A nanobody against a Planctomycetota mechanosensitive channel protein

A lone cysteine sits at the end of a helix in this target, just where the chain turns into a loop. The target is a mechanosensitive ion channel family protein from Planctomycetota, possibly just one domain of it, and the binder is a 126-residue nanobody that reaches toward that cysteine with all three of its CDR loops. Every structure and binding effect described here is inferred by computation rather than observed in an experiment.

The target sequence is: MKQEEIINLVQQKLDMHQPKDYRLDVEPRSVRQEQDWWFVGVKPSTAGIRRYSYYDVMAQVSREIEDQCGVNITLVPPPSGVRRKD

The starting nanobody is: QVQLQESGGGLVQAGGSLRLSCAASGSVSIILLAGWYRQAPGKEREFVAGIKLAGNTDYADSVKGRFTISRDNAKNTVYLQMNSLKPEDTAVYYCAVALEFTRTGNLRSESAYNYWGQGTQVTVSS

Backbone model:
Amino acid sequence: MKQEEIINLVQQKLDMHQPKDYRLDVEPRSVRQEQDWWFVGVKPSTAGIRRYSYYDVMAQVSREIEDQCGVNITLVPPPSGVRRKD
Amino acid sequence: QVQLQESGGGLVQAGGSLRLSCAASGSVSIILLAGWYRQAPGKEREFVAGIKLAGNTDYADSVKGRFTISRDNAKNTVYLQMNSLKPEDTAVYYCAVALEFTRTGNLRSESAYNYWGQGTQVTVSS
Repeated sequence: MKQEEIINLVQQKLDMHQPKDYRLDVEPRSVRQEQDWWFVGVKPSTAGIRRYSYYDVMAQVSREIEDQCGVNITLVPPPSGVRRKD
Repeated sequence: QVQLQESGGGLVQAGGSLRLSCAASGSVSIILLAGWYRQAPGKEREFVAGIKLAGNTDYADSVKGRFTISRDNAKNTVYLQMNSLKPEDTAVYYCAVALEFTRTGNLRSESAYNYWGQGTQVTVSS
């Protein structure tokens, strides 16, 4: 599986579970794979939203993707305040 | 606007082999689930084999050890290798895919799939 495919898969499922007052979007630079496991960073569209406010959405999206596609995946918050230039 | 085209069906002697192909065309990004179903005249359509995006497979008991489902994601194509064919395998074989999330990832559930092919005839002579 390609990284682009994982990004699209996660965003599609996130869009089925979006919060009312803000959006959750994949952070493409935070996507990584360790062995057979994908880790995908997700951030809110609005500053000041605490991670705990959308933790259940991230967990549900992870479970549904694993159940429906067989893909091992965990949604995580992206690293705070730092962008990498690679 | 997705189309599924099955191919590879035909007439074969008992004990023979066929390879079915299902090519998805149109607005296809990625196949999340794929399955093969079959329907003989006067019978209900039944599950044959299924495969998930990550490669997990399931098979009907009647075909285990004889049939193998596989996929080529670069070609958006799903295959069914059918070996040791029996007259009882005579049916129209349908390809089904999920290109979007549905209510379930259960490969045996027809509601898991949102696109279906037109079918290809497989006839196994005794």

Residues are numbered sequentially along each chain, without an antibody numbering scheme. The cysteine is the target's C69, preceded in its helix by D67 and Q68 and followed by the loop residues G70 and V71. The site also takes in the target's M1 and a helical stretch bearing E5, L9, Q12, K13 and M16.

At the start, the binder's CDR1 rests I30 against E5 and L32 against C69. In CDR2, K52 hydrogen-bonds to the backbone of D67, L53 lies against M1 and C69, and A54 pairs its backbone with that of C69. From CDR3, F101 reaches between the two helices. Every swap is made in the binder, and each variant is compared with the reference, meaning the best design so far.

Following L53H, the binder is predicted to hold the target less tightly. The leucine in CDR2 gives the target's M1 and C69 a nonpolar partner, while histidine offers a flatter, more polar ring. The variant has no reliable modelled pose, so we cannot say what the ring touches. The starting design remains the reference.

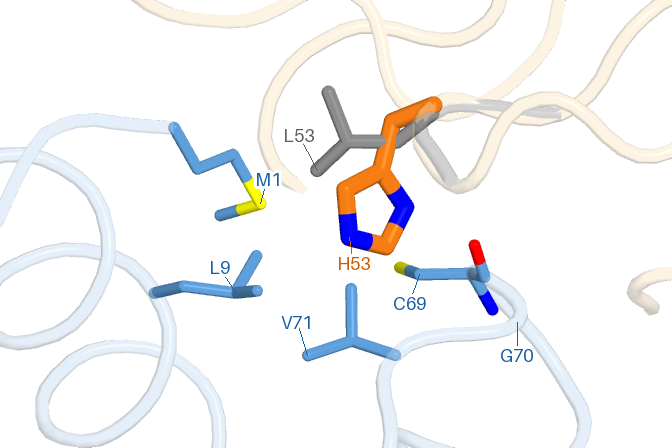
L53H laid onto the earlier design's pose near the target's M1, L9, C69, G70 and V71, with the old side chain in gray, the new one in orange and target residues in blue. Each close-up shows one of several predicted models, with close polar atoms joined by dashes; the text goes by what most predictions agree on, which may be fewer bonds.

F101L, in CDR3, likely makes a poorer binder than the reference. The phenylalanine spreads across the target's L9, Q12, K13, M16, Q68 and C69, and with leucine there the complex cannot be placed with confidence. Leucine is also hydrophobic, so the shortfall may lie in size and shape: it lacks the broad face of a ring. F101 stays.

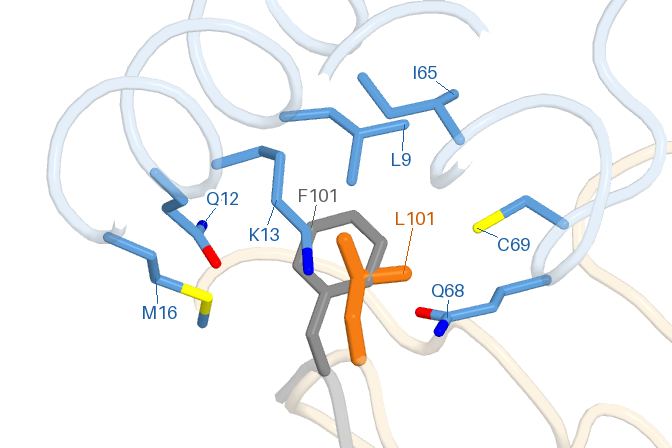
F101L among the target's L9, Q12, K13, M16, I65, Q68 and C69.

Honestly, the L32I variant looks like a wash in the prediction. Leucine at this CDR1 position touches the target's C69, and isoleucine touches L9 instead. The two side chains have the same size and differ in where they branch, so this seems an even trade of one nonpolar contact for another. The reference keeps its leucine.

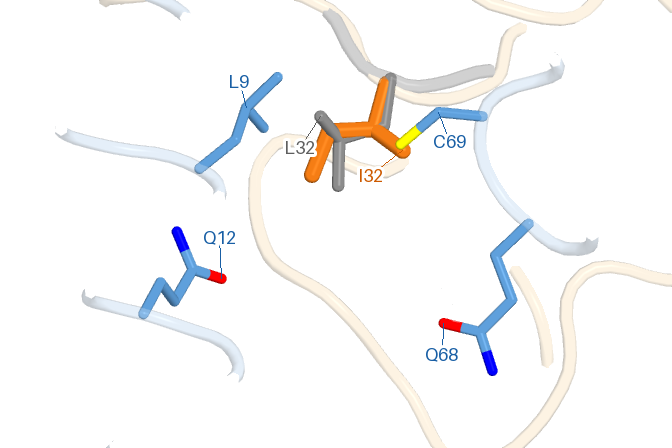
L32I beside the target's L9, Q12, Q68 and C69.

With N56F, predicted engagement with the target fades. The CDR2 asparagine only grazes the target's C69 and G70, and the phenylalanine variant yields no dependable pose. A large hydrophobic ring may have little to settle against at this rim of the site, though that is a guess. The swap is dropped.

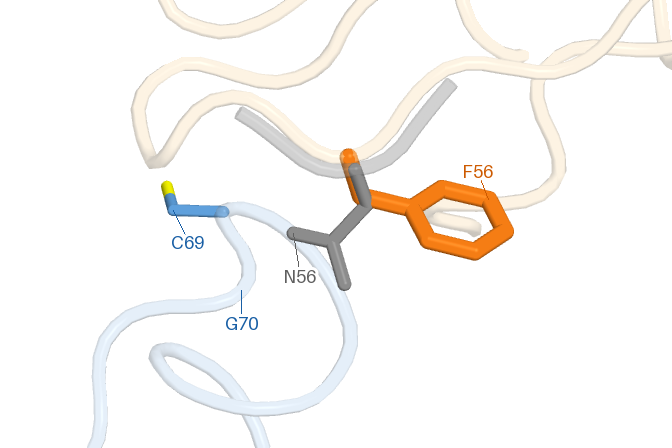
N56F near the target's C69 and G70.

In terms of computed binding, L33R is an improvement over the reference. The CDR1 leucine hardly reaches the target's Q68, whereas arginine lies against it and hydrogen-bonds to both its side chain and its backbone. The binder's F101 also picks up a contact with the target's I65.

Arginine is long and carries hydrogen-bond donors at its tip. That suits a glutamine near the end of a helix, where backbone carbonyls often lack partners, and it plausibly accounts for the gain. The R33 design becomes the reference.

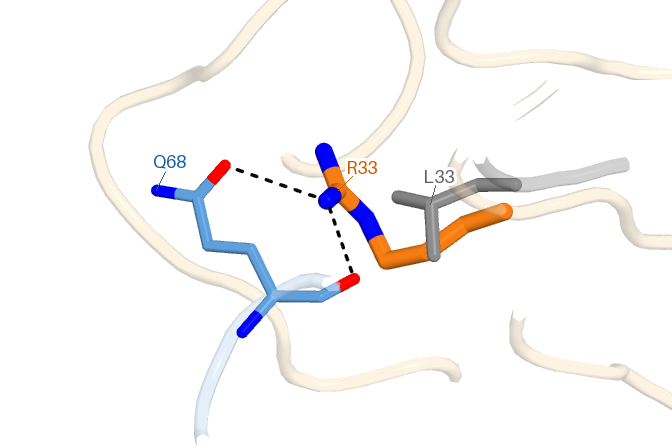
L33R next to the target's Q68.

Here is F101L again, now alongside R33, and it is predicted to underperform the reference by a wide margin. The phenylalanine's contacts at this point extend from the target's L9, Q12, K13 and M16 across to I65, Q68 and C69. Leucine once more leaves the pose uncertain, which suggests that the arginine's hydrogen bonds cannot stand in for the ring. F101 is retained.

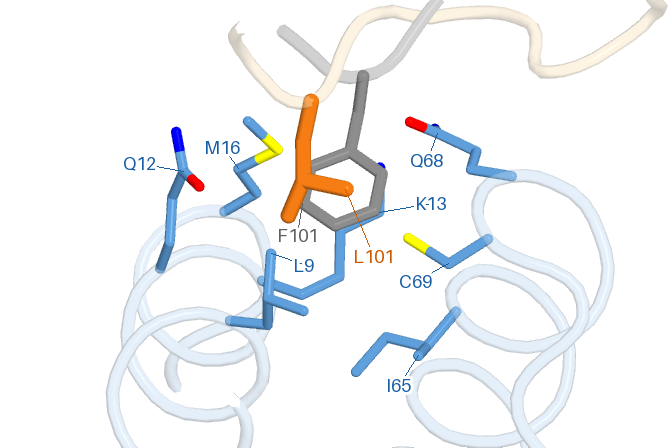
F101L in the R33 design, surrounded by the target's L9, Q12, K13, M16, I65, Q68 and C69.

After R33Y, the binder is expected to grip the target less tightly. Tyrosine still lies against the target's Q68 but makes none of arginine's hydrogen bonds to it. Elsewhere, the binder's T102 loses its backbone hydrogen bond to Q68, and F101 lets go of I65. A new contact from K52 to Q68 and a hydrogen bond from the F101 backbone to the target's Q12 apparently do not compensate. Touching Q68 seems to be worth less than bonding to it, and R33 stays.

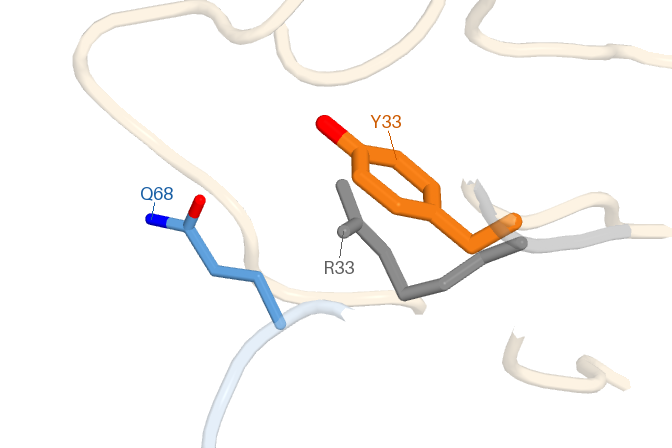
R33Y next to the target's Q68.

L32V is likely a weaker binder than the reference. Both leucine and valine touch the target's C69, so the contacts alone do not explain the drop. Valine is one carbon smaller than either leucine or the tolerated isoleucine, and it may fill the space less snugly. The reference is unchanged.

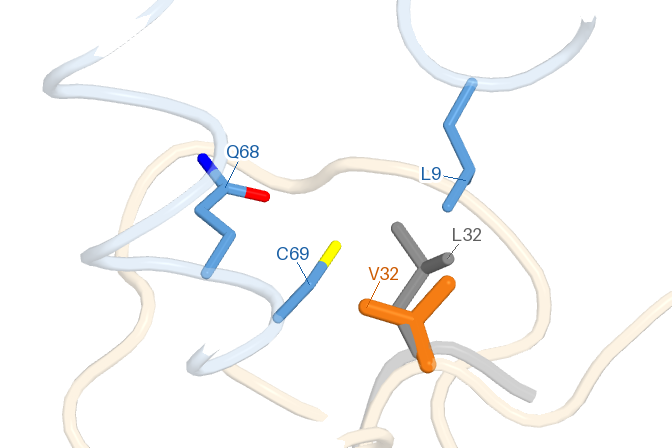
L32V beside the target's L9, Q68 and C69.

The G105H variant looks like a step backward in the model. Glycine in CDR3 only brushes the target's D67 and Q68, while histidine settles against both. More contact does not bring a better prediction here, perhaps because the loop relies on glycine's small size or its freedom to bend. The glycine is kept.

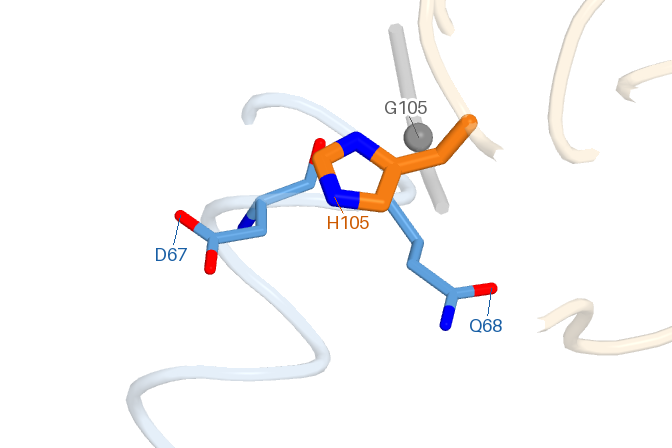
G105H by the target's D67 and Q68.

With L53H, this time in the R33 design, engagement with the target likely intensifies. In the reference, L53 touches the target's M1 and C69 and makes a backbone-to-backbone hydrogen bond with C69. Histidine preserves that bond and the M1 contact but gives up the packing against C69, while the binder's L32 gains a contact with the target's L9.

The same swap is predicted to hurt the starting design, which differs only at position 33. One reading is that R33 steadies the complex enough for histidine to be accommodated, with a small adjustment that benefits L32. The design with R33 and H53 is the new reference.

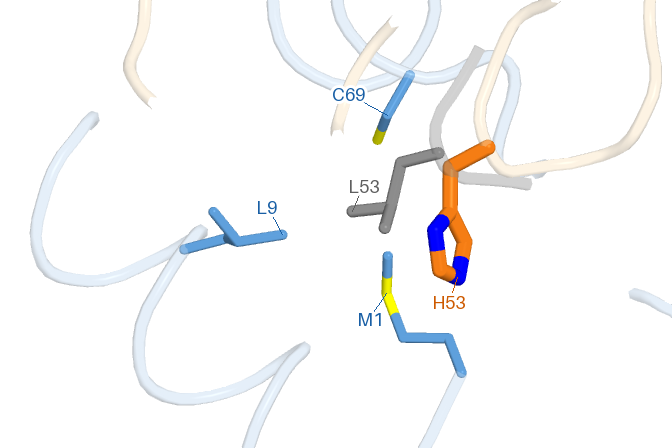
L53H in the R33 design, near the target's M1, L9 and C69.

For predicted binding, G105L is a large step backward from the reference. By now the glycine's backbone forms a hydrogen bond to the target's D67, and with leucine no trustworthy pose emerges. A branched, nonpolar side chain may crowd the loop where it approaches the aspartate, in keeping with the histidine result. G105 stays.

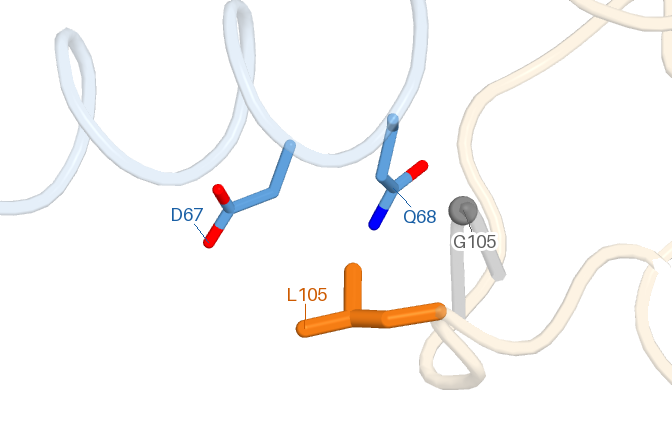
G105L by the target's D67 and Q68.

Next is the binder carrying L32Q, which is computed to fall far short of the reference. The leucine bridges the target's L9 and C69, and the glutamine variant cannot be positioned reliably. A polar amide is probably a poor match for those nonpolar neighbors. Taken with isoleucine and valine, this points to a need for a hydrophobic side chain of about leucine's size, and L32 remains.

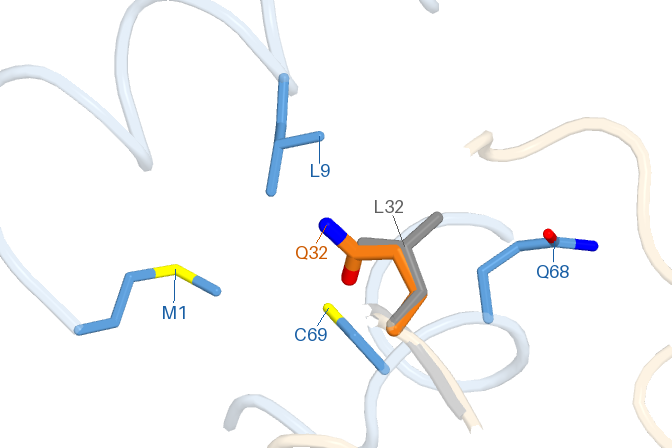
L32Q laid onto the earlier design's pose near the target's M1, L9, Q68 and C69.

Following K52Q and N56L together, the binder is predicted to bind much less tightly. In CDR2, the lysine hydrogen-bonds to the backbone of the target's D67 and lies along C69 and G70, while the asparagine just skims G70. The variant has no convincing pose. Losing a positive charge at the helix end could be costly, as could a hydrophobic residue at position 56, but the two effects cannot be separated. Neither swap is kept.

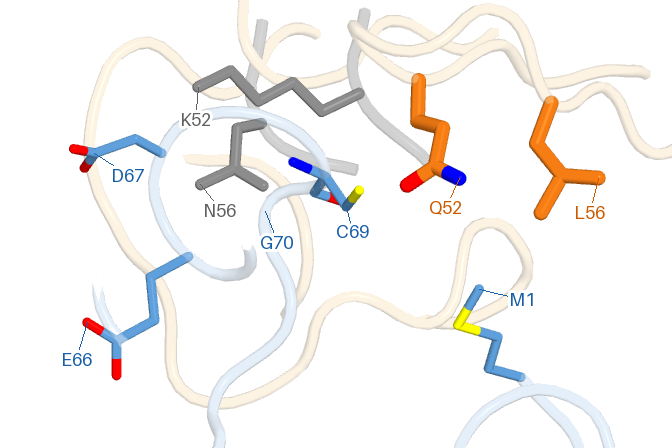
K52Q and N56L near the target's M1, E66, D67, C69 and G70.

E100H with R103E, both in CDR3, likely gives a better binder than the reference. Each position makes only marginal contact with the target's Q68, before and after, so the contacts do not explain the gain. The pair rearranges the loop's charges and might influence its shape, but neither swap can be credited alone. Both join R33 and H53 in the new reference.

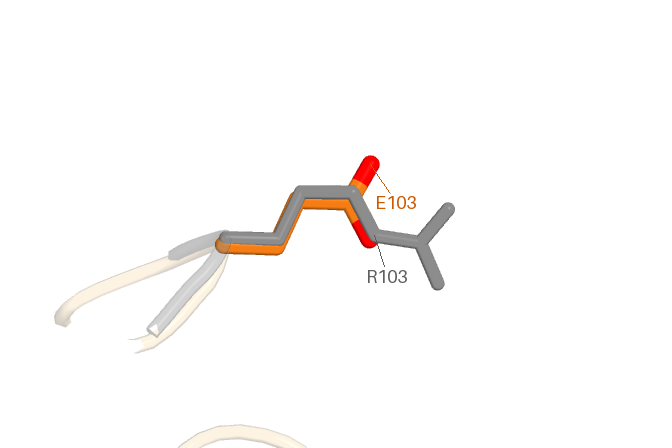
R103E, with no target residue close enough to be drawn.

Honestly, the S29V variant looks like a major setback in the prediction. Serine and valine alike sit at the very edge of contact with the target's E5, and the interface offers no clear explanation. Trading a small polar residue for a branched nonpolar one might disturb CDR1 itself. The serine stays.

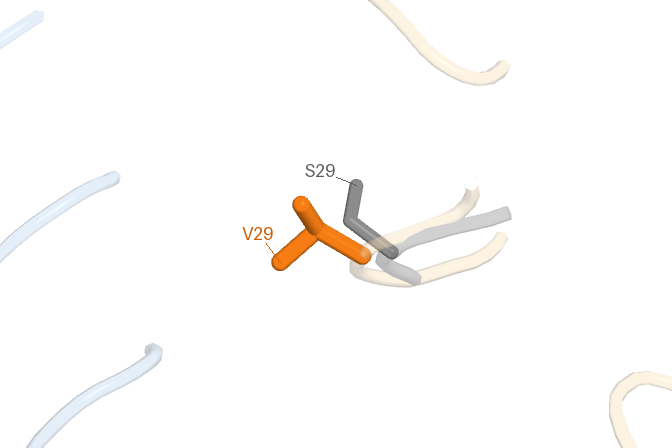
S29V, with no target residue near enough to appear.

The A54F variant's modelled engagement with the target fades sharply. The CDR2 alanine fits against the target's G70 and V71 while its backbone bonds to that of C69. Phenylalanine keeps the bond and the V71 contact, trades G70 for I6 and C69, and comes with a new hydrogen bond from the binder's H53 to the target's E5.

However, the binder's L32 loses both L9 and C69, and H53 loses M1. The ring seems to win its own contacts by displacing its neighbors, so A54 is kept.

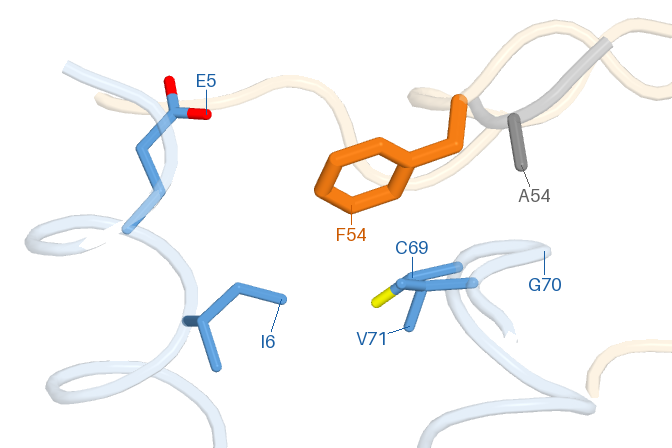
A54F among the target's E5, I6, C69, G70 and V71.

In terms of expected binding, R33G with F101L is a long way behind the reference. The pair removes both the arginine that hydrogen-bonds to the target's Q68 and the ring that spans its two helices, and no credible pose remains. F101L is already unfavorable by itself, so this variant cannot tell us how much the glycine costs. Both swaps are discarded.

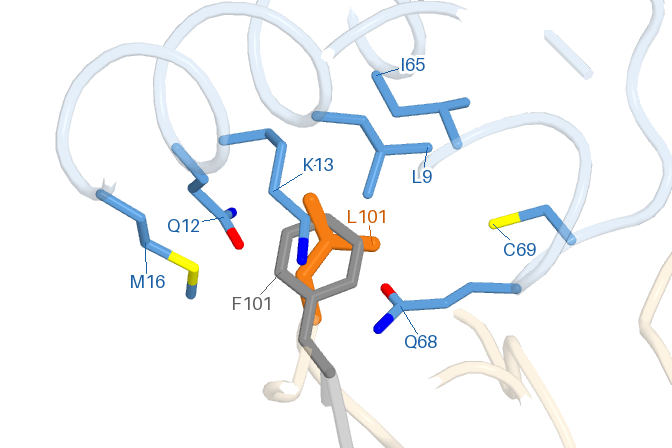
F101L, from the variant that also carries R33G, amid the target's L9, Q12, K13, M16, I65, Q68 and C69.

Here is the binder carrying G105Y, which is predicted to underperform the reference. Where glycine bonds to the target's D67 through its backbone, tyrosine makes a hydrogen bond of its own to D67 and leans on both D67 and Q68. The binder's I30 gains the target's L9, but F101 loses M16. As with histidine and leucine, adding a side chain may unsettle CDR3 by more than any new contact repays. G105 stays.

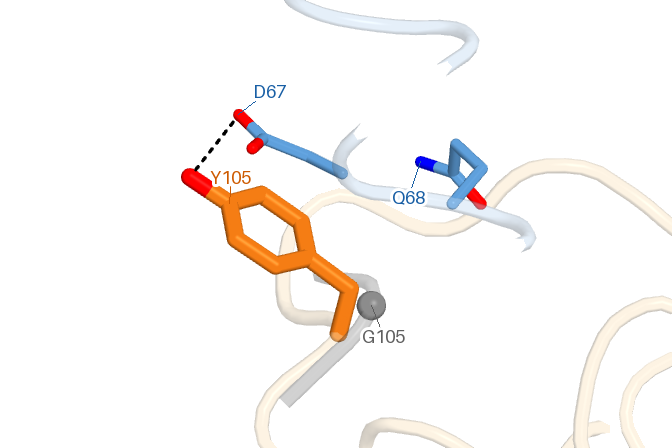
G105Y by the target's D67 and Q68.

The best design overall carries L33R, L53H, E100H and R103E. It is predicted to bind far better than the starting nanobody, with moderate confidence in the modelled interface.

Its sequence is: QVQLQESGGGLVQAGGSLRLSCAASGSVSIILRAGWYRQAPGKEREFVAGIKHAGNTDYADSVKGRFTISRDNAKNTVYLQMNSLKPEDTAVYYCAVALHFTETGNLRSESAYNYWGQGTQVTVSS

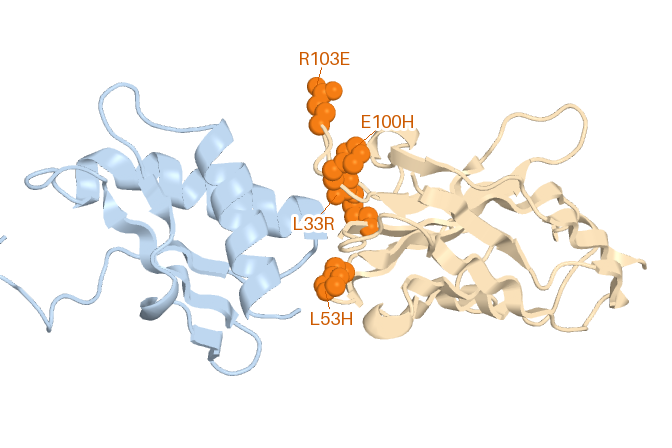
The whole final complex, with the target in pale blue, the binder in pale orange and the side chains that differ from the start as orange spheres.

For this target, the predictions favor a binder that combines hydrophobic packing between the helices with hydrogen bonds around the helix end at D67, Q68 and C69. The packing comes from a broad aromatic ring at binder position 101, covering the target's L9, Q12, K13, M16, I65 and Q68, and a leucine-sized nonpolar residue at 32, against L9 and C69. The hydrogen bonds come from arginine at 33 to Q68, lysine at 52 to the backbone of D67, and the binder's own backbone at 53, 54, 102 and 105. Histidine is favored at 53 once R33 is present, and H100 and E103 are supported only as a pair.

The predictions argue against shrinking F101, making position 32 smaller or polar, giving up the hydrogen bonds of R33, or putting valine at 29. They also discourage bulk at 54, 56 and 105, where alanine, asparagine and glycine fare best among the residues tried. At this site, a larger side chain can touch more of the target and still lower the predicted binding.